The target, a DUF4314 domain-containing protein from unclassified Eubacteriales: MRFPSEKAVEALRKQYPVGARVELVHMDDQYSKLKPGDRGYVEHIDDAGGLHVRWDSGSGLALDFFEDSYRLVTAEELEAEKAQAEQTQEENEDEDELEL

The starting design, an antibody Fv: VH: EVKLHQSGAELVNPGASVKISCKAPGYTGEVLFIEWVKQRPGHGLEWIGEILIFAGIANYNEKFKDKATFTADTSSNTAYMQLSSLTSDDSAVYYCAKGSLKYWGQGTTVTVSS VL: DIELTQSPSSMYASLGERVTITCKASQDIYNKVNWFQQKPGKSPKTLIYHATNLMDGVPSRFSGSGSGQDYSLIISSLEFEDMGIYYCLQSVELPLTFGGGTKLELK

Computed backbone of the complex, before any changes:
Amino acid sequence: MRFPSEKAVEALRKQYPVGARVELVHMDDQYSKLKPGDRGYVEHIDDAGGLHVRWDSGSGLALDFFEDSYRLVTAEELEAEKAQAEQTQEENEDEDELEL
Amino acid sequence: EVKLHQSGAELVNPGASVKISCKAPGYTGEVLFIEWVKQRPGHGLEWIGEILIFAGIANYNEKFKDKATFTADTSSNTAYMQLSSLTSDDSAVYYCAKGSLKYWGQGTTVTVSS
Amino acid sequence: DIELTQSPSSMYASLGERVTITCKASQDIYNKVNWFQQKPGKSPKTLIYHATNLMDGVPSRFSGSGSGQDYSLIISSLEFEDMGIYYCLQSVELPLTFGGGTKLELK
């Protein structure tokens, strides 16, 4: 069975530590509901180089070291995510006030 | 979908070196393996090796270990293959590919003159 | 190294005919087989990955089957545009290796 080298797995673990925010770039899985652009948090990287992710969608699908591609969400993008989440929370609070 | 773009054709002298590029459209630091493949007329396809771009970590087919050297530029998401000590046996079309050889570049023809 | 033996090395077939191309591995390759079509002057085009999965945009007349050491690419009804050379690849261990190719020509 084809496995990545220990050196490659170690490099991946350094770049993608537990808790890192990741984005799916590409996957060829016709049964997956994951799409390019979907995001999650790294849970761990196994010895085969599989990236185990807690996806925002609730999926637990791991990404393959050789077949799939992904990236870190940038610091700028993280700030944009935080701002969008705060705006959505404010909008929901305003809607709740109006329903009275 | 995502297209790999390779550098142009090369006409080179025996004993020289050549460096072929393979640019993957995408994100800086994207986790991406690039495979390199050789095709000579009448000789089918041969896997040369692969490189993990963001880390510059390579695996080589033993047949090509003294012929090919892989490097990468993470900032441009570009893989490179240098072929050294060129002979007529190195005249071929060279492909890069990704996704475990599911998606292929357009090919780079290398011609070693005499 | 895992050797892949394709059969036949070349063949002629008629439009509408069912075509079967085989790839025999020197050891079990656990369905880690890709099939490619290559037309003159073009890059290989992936048809099938992991023995049976059809790539997006590939006509449904193409299918893959097999297990263990024995794999097949099937064209259920040959079309004019299916001319070319077909290759299999194993990705179960390094070095990755290809079959010798099968040249498919129309009668």

Binder residues are marked HC (heavy chain) or LC (light chain) and numbered sequentially along each chain, while unmarked residues belong to the target. Every structure and outcome here is a computer prediction of binding, with nothing measured.

The site includes M1 and R2 at the target's N terminus, a helical face running from K7 to Q15, and neighbouring Y16. Strands contribute V25, H26 and S69 to R71, and loops supply the aromatic F65 and F66 and the acidic D28 and E67. Each candidate is made from the running best, initially the starting design, and compared with it.

Assuming the HC F54Q variant were built, would it beat the running best at binding the target? Probably not; it is predicted to fall short. In CDR-H2, HC F54 lies against A11, L12 and Q15 on the helix, whereas glutamine only grazes L12 and Q15. New packing by HC L52 and HC S100 does not compensate. A polar amide is probably a poor cover for this largely nonpolar patch.

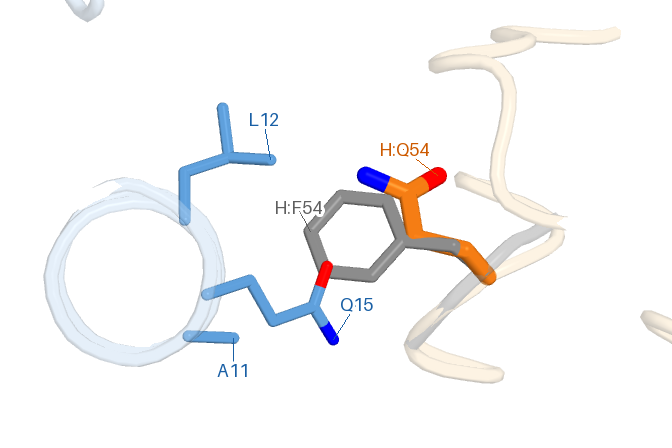
HC F54Q beside A11, L12 and Q15, with the old side chain in gray, the new one in orange and the target's residues in blue. Dashes in these pictures mark polar contacts in a single prediction; only those that persist from model to model count as bonds in the text.

Is complex formation favoured or disfavoured by HC E30H + HC L32Y + HC F54W? Strongly disfavoured, in the prediction. Originally, HC E30 in CDR-H1 rests on V25 and hydrogen-bonds to S69, HC L32 brushes S69, and HC F54 covers the helix. The variant cannot be placed on the target with confidence, so its contacts are unknown. The larger rings may crowd the interface, but no single edit can be blamed.

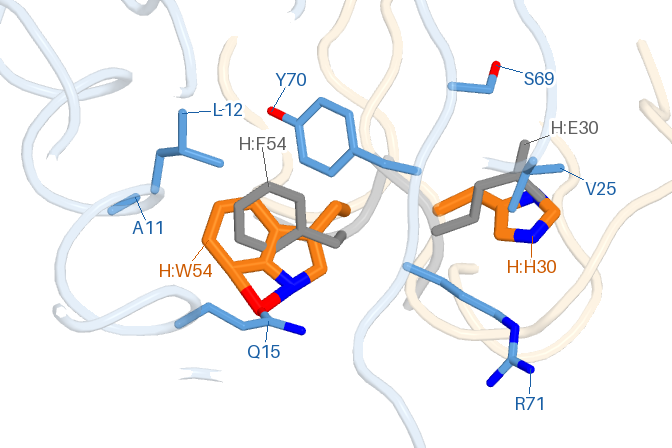
HC E30H and HC F54W, shown with A11, L12, Q15, V25 and S69.

Suppose we introduce HC E50D + HC F54L + LC Y30T: what happens to binding? Predicted binding stays put. The shorter acid at HC 50 keeps the salt bridge to R2. Leucine at HC 54 retains only Q15, while HC L52 gains contact with A8. Threonine at LC 30, in CDR-L1, gives up the tyrosine's packing on M1, and LC V92 loses that packing too. These contacts appear negotiable, although the edits could be offsetting one another. The starting design remains the running best.

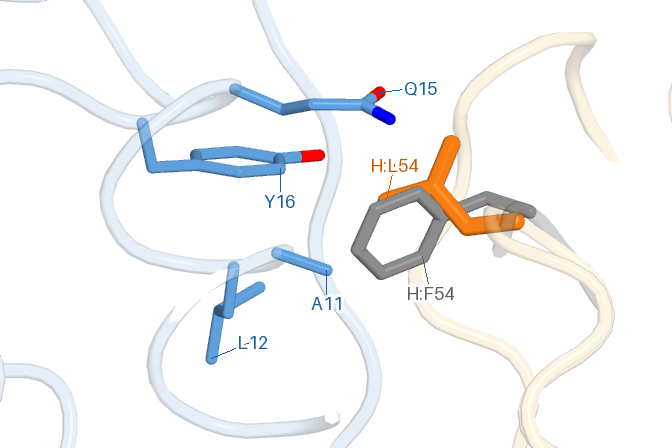
HC F54L with A11, L12, Q15 and Y16.

After HC V31S + LC M55K, does the binder bind the target more or less avidly? More avidly, the prediction suggests, and both edits carry forward. HC V31 in CDR-H1 sits against L12, Y16 and Y70, and its backbone hydrogen-bonds to that of Y70. Serine keeps this link and the packing on Y70, trading L12 and Y16 for another hydrogen bond to the Y70 backbone. LC 55 in CDR-L2 makes no lasting contact before or after, though a lysine might suit this acidic target. Either edit could be responsible.

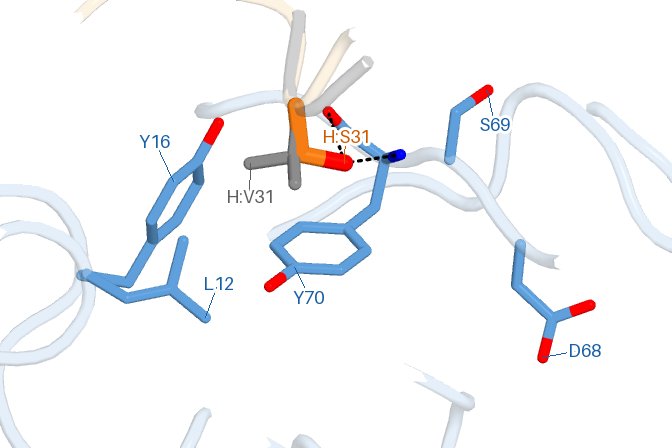
HC V31S with L12, Y16, S69 and Y70.

Gain, loss or no change from HC Y27M + HC E35L + HC A55D? A large predicted loss. Beforehand, HC Y27 lies across V25 and R71, HC E35 forms a salt bridge with R2, and HC A55 just reaches A11. No reliable binding arrangement emerges for the variant. Removing a charge partner of R2 is a plausible cause, but so is losing the tyrosine ring or placing an acid beside the nonpolar A11.

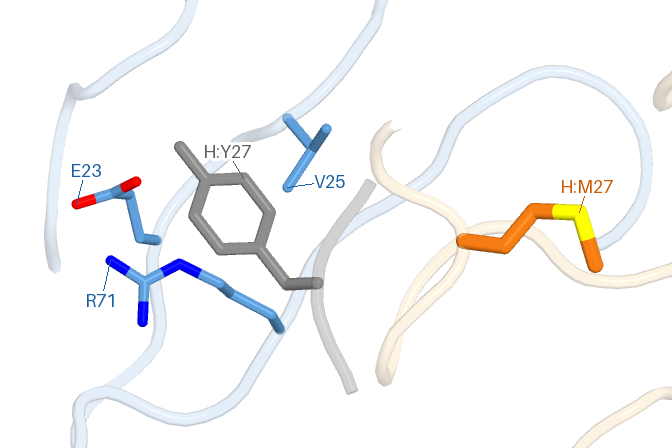
HC Y27M laid onto the earlier design's pose, with E23, V25 and R71.

Is the HC Y103E + LC L96F variant a stronger or weaker binder than the running best? Much weaker, as modelled. HC Y103 in CDR-H3 both packs against and hydrogen-bonds to H26 and D28. Glutamate holds neither, and D28 may repel it. Phenylalanine at LC 96 in CDR-L3 still leans on R2, as leucine did, yet the HC E35 salt bridge to R2 disappears, along with the hold of HC S100 on F66 and E67. The damage could come from either chain.

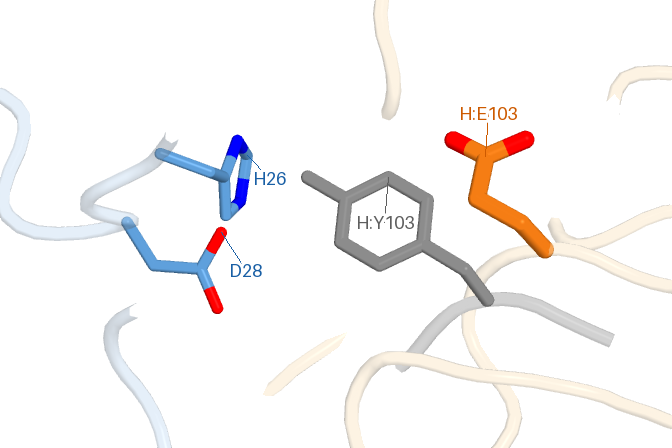
HC Y103E with H26 and D28.

If the LC L94S variant were built, would it outdo the running best? Most likely, yes: predicted binding improves, and the edit is kept. The leucine in CDR-L3 presses on R2, while serine hardly reaches it. Elsewhere, LC H50 gains packing on E67, and HC S100 loses its backbone hydrogen bond with F66. A small polar residue may leave the charged arginine more room, but the contacts alone do not explain the gain.

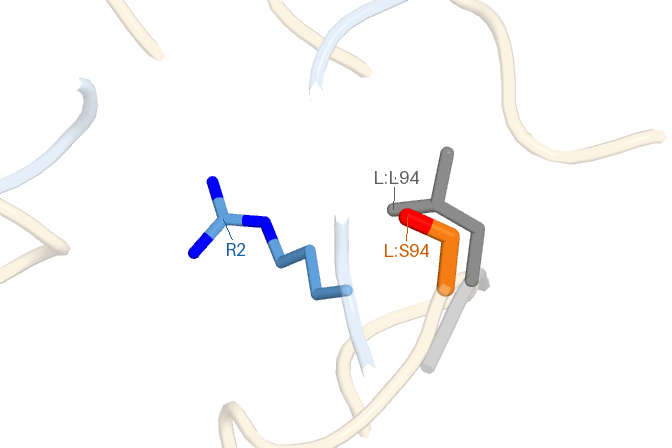
LC L94S beside R2.

Does HC S100A favour or disfavour complex formation? Neither; predicted formation is unaffected, and serine stays. This CDR-H3 serine hydrogen-bonds to R2 and rests against E67. Alanine loses the bond to R2 but keeps E67, packs on F66 and restores the backbone link to F66. The hydroxyl therefore seems dispensable, perhaps because the new contacts make up for it.

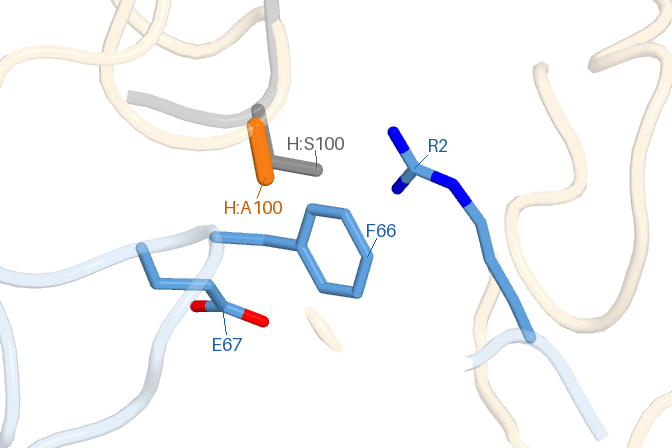
HC S100A with R2, F66 and E67.

What happens to binding if we introduce HC Y27V + HC Y103I + LC E93M? Predicted binding decreases. Valine at HC 27 keeps R71 but loses V25. Isoleucine at HC 103 only skims H26, without the tyrosine's hydrogen bonds or its contact with D28. LC 93 stays at the fringe of R2. A new salt bridge from LC K55 to D28 is not enough to rescue the candidate, and the missing tyrosines are the likeliest explanation.

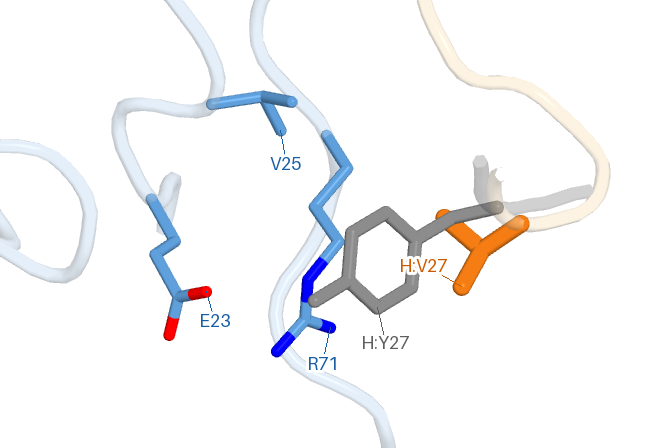
HC Y27V with E23, V25 and R71.

With HC S31Q + HC F33W + HC F54L, is the target bound more or less avidly? Less avidly, by the prediction. Glutamine at HC 31 keeps the backbone pairing with Y70, loses serine's extra bond there, and reaches L12 and F65. Tryptophan at HC 33 covers F65 and F66 as phenylalanine did, and both new residues hydrogen-bond to the F65 backbone. However, leucine at HC 54 lets go of A11 and L12, and LC Y49 loses its hydrogen bond to the D28 backbone. Fresh contacts need not mean a better fit, and the added bulk may strain CDR-H1.

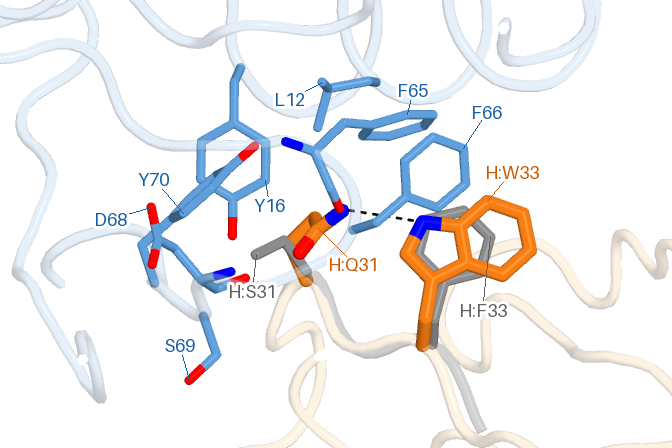
HC S31Q and HC F33W with L12, Y16, F65, F66 and Y70.

Is HC S31D a gain, a loss or no change? A large loss in predicted binding. The contacts barely reveal why, since aspartate still pairs with the Y70 backbone, packs on Y70 and hydrogen-bonds to it. Serine's extra bond to that backbone is gone, but valine lacked it too. The probable cost is charge: a carboxylate is hard to bury near L12 and Y70, especially with the acidic D64 and D68 in the vicinity.

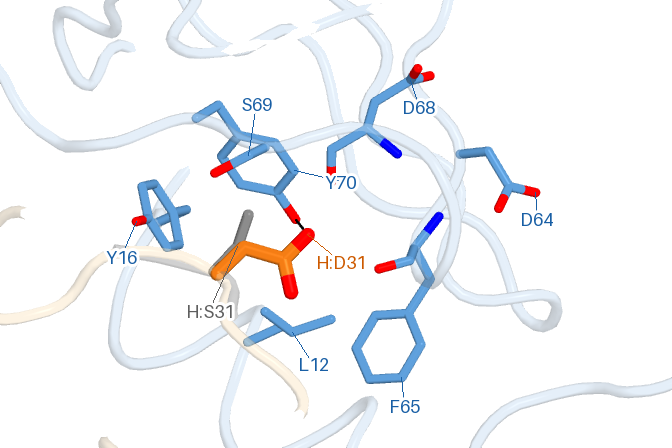
HC S31D with L12, Y16, D64, D68 and Y70.

Does HC S31I + HC Y103K make a stronger or weaker binder than the running best? A far weaker one, computationally. Isoleucine at HC 31 fits against L12, Y16 and Y70 much as the original valine did, keeping the Y70 pairing and adding a backbone hydrogen bond to S69. Lysine at HC 103 abandons H26 and D28, although its charge might seem right for D28, and it is LC K55 that forms a salt bridge there. Suspicion falls mainly on the lost tyrosine, though neither edit is tested alone.

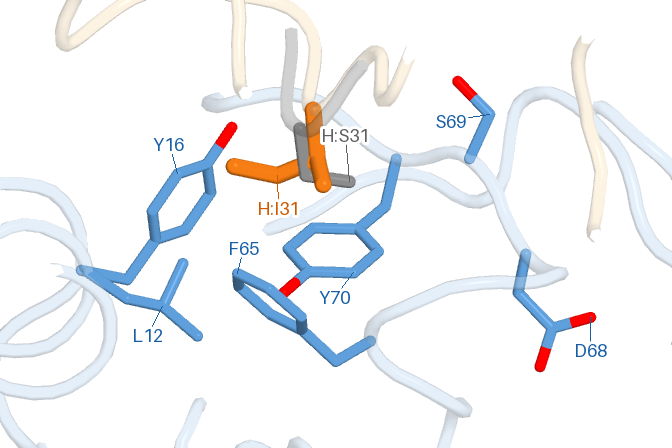
HC S31I with L12, Y16, S69 and Y70.

Assuming we built the LC S91T variant, would it beat the running best? Probably not; they are predicted to be even, so serine stays. Both side chains sit in CDR-L3 at the edge of R2's reach. Threonine keeps the hydroxyl and adds a methyl group, which apparently finds nothing new to touch.

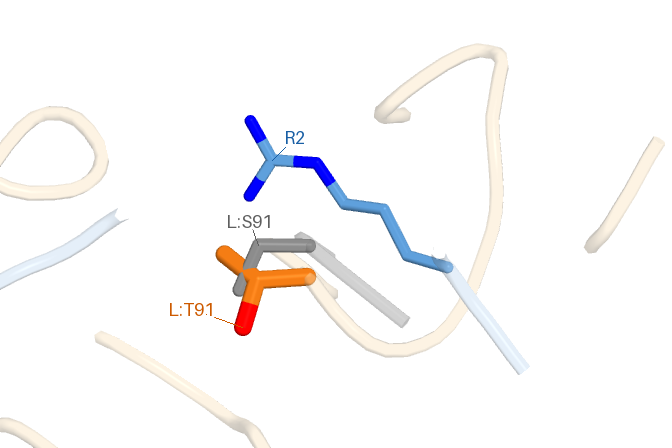
LC S91T beside R2.

Is complex formation favoured or disfavoured when HC S100A + LC S91T come together? Neither, according to the prediction, and the pair is not kept. Alanine again exchanges the hydrogen bond to R2 for packing and a backbone link with F66, while threonine remains marginal to R2. Edits that are neutral separately show no hidden cooperation here.

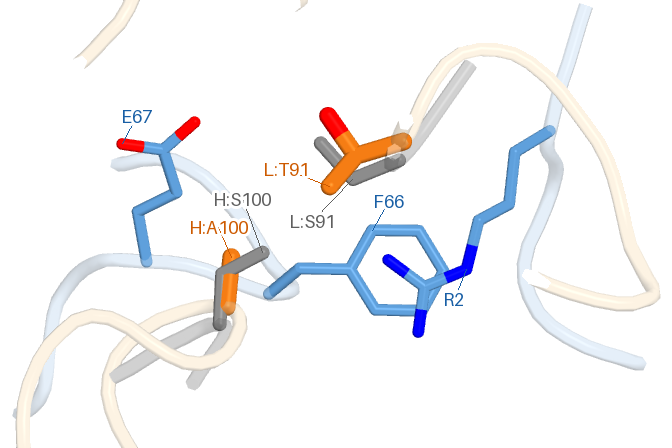
HC S100A and LC S91T with R2, F66 and E67.

Say we introduce HC G99E + LC H50K: what becomes of binding? It is expected to decrease. HC G99 in CDR-H3 lightly touches F66 and E67. Glutamate there packs on H26 and E67 and hydrogen-bonds to H26, but it also brings negative charge close to D28. In CDR-L2, lysine scarcely meets E67, which LC H50 both packed on and hydrogen-bonded to. HC S100 also swaps its bond to R2 for the backbone link with F66. Repulsion and the lost histidine contacts may both contribute.

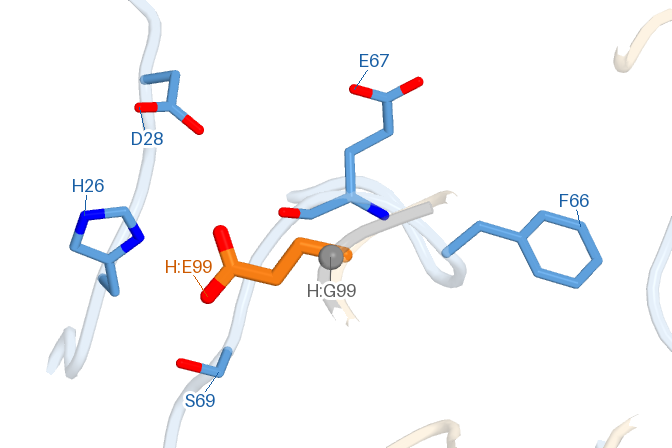
HC G99E with H26, D28, F66 and E67.

After HC Y27L, does the binder hold the target more or less avidly? Less avidly, it seems from the prediction. Like valine earlier, leucine keeps R71 and loses V25, and this time no other edit clouds the result. Being hydrophobic appears insufficient here. The long, flat tyrosine ring probably matters because it spans both strand residues.

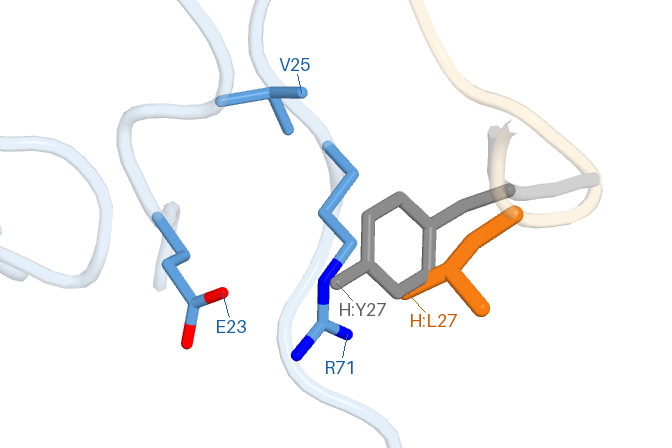
HC Y27L with E23, V25 and R71.

Gain, loss or no change from HC G29L + HC S31V + HC F33V? A predicted gain, and these CDR-H1 edits all carry forward. Leucine at HC 29 gives up glycine's backbone hydrogen bond to Y16 and only brushes Q15 and Y16. Valine returns to HC 31, regaining L12 and Y16 while keeping the Y70 pairing. The smaller residue at HC 33 holds F65 but releases F66, which HC S100 now engages through packing and a backbone hydrogen bond. The loop may seat better as a whole, but the credit cannot be divided.

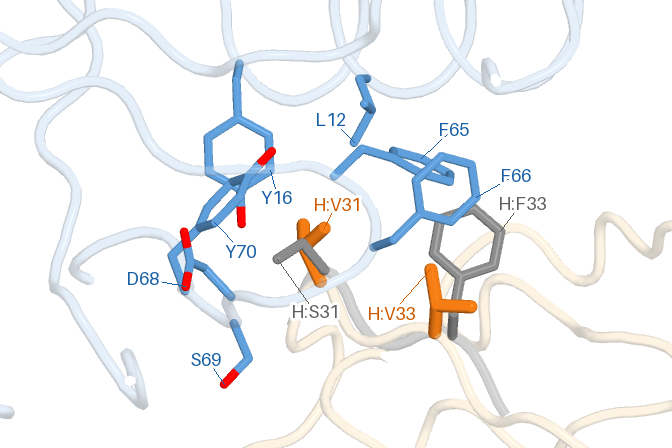
HC S31V and HC F33V with L12, Y16, F65, F66 and Y70.

Is the HC E50D + LC L54D variant stronger or weaker than the running best? Neither; its predicted binding is about on par, so it is not adopted. Aspartate at HC 50 again preserves the salt bridge to R2, though it loses glutamate's packing on F66, and HC S100 drops its bond to R2. LC 54 in CDR-L2 remains on the margin of Q30. At HC 50, the charge seems to matter more than the length of the side chain.

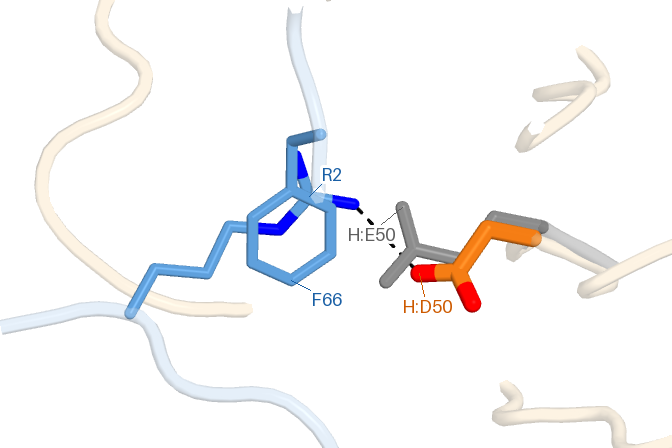
HC E50D with R2 and F66.

The best design overall differs from the start by HC G29L + HC F33V + LC M55K + LC L94S, with HC 31 back at its original valine. Its modelled interface is confident, and it is predicted to bind far better than the starting design.

Its sequence: VH: EVKLHQSGAELVNPGASVKISCKAPGYTLEVLVIEWVKQRPGHGLEWIGEILIFAGIANYNEKFKDKATFTADTSSNTAYMQLSSLTSDDSAVYYCAKGSLKYWGQGTTVTVSS VL: DIELTQSPSSMYASLGERVTITCKASQDIYNKVNWFQQKPGKSPKTLIYHATNLKDGVPSRFSGSGSGQDYSLIISSLEFEDMGIYYCLQSVESPLTFGGGTKLELK

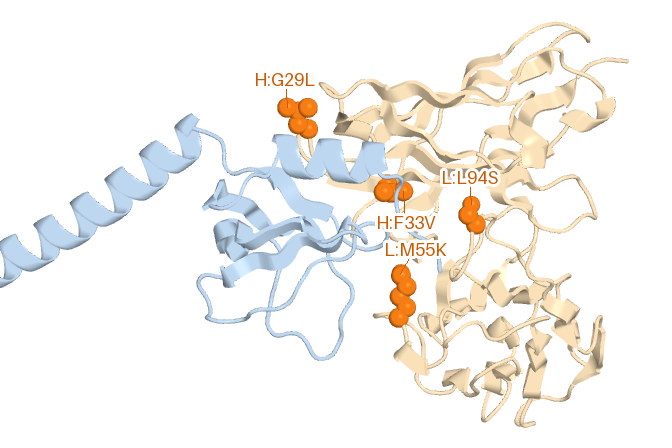
The whole final complex, with the target in pale blue, the binder in pale orange and the side chains that differ from the start as orange spheres.

Taken together, the predictions favour a binder that meets R2 with acids at HC 35 and HC 50, where HC 50 can be glutamate or aspartate, and with a small polar serine at LC 94. They favour tyrosine at HC 27 to span V25 and R71, and a nonpolar residue such as phenylalanine at HC 54 against the helix. Around H26, D28 and E67, the best design relies on HC Y103, HC K102, LC Y49 and LC H50. Every candidate replacing HC Y103 fares worse, though always with other edits present.

In CDR-H1, the predictions favour a small, uncharged valine or serine at HC 31, with its backbone paired to Y70, and the best combination sets valine there between leucine at HC 29 and valine at HC 33. HC 100 accepts serine or alanine, and LC 91 serine or threonine. The clearest things to avoid are aspartate at HC 31, glutamine at HC 54 and leucine in place of HC Y27. Less certainly, the predictions also warn against new acids near D28, removing HC E35 and adding bulky rings to CDR-H1.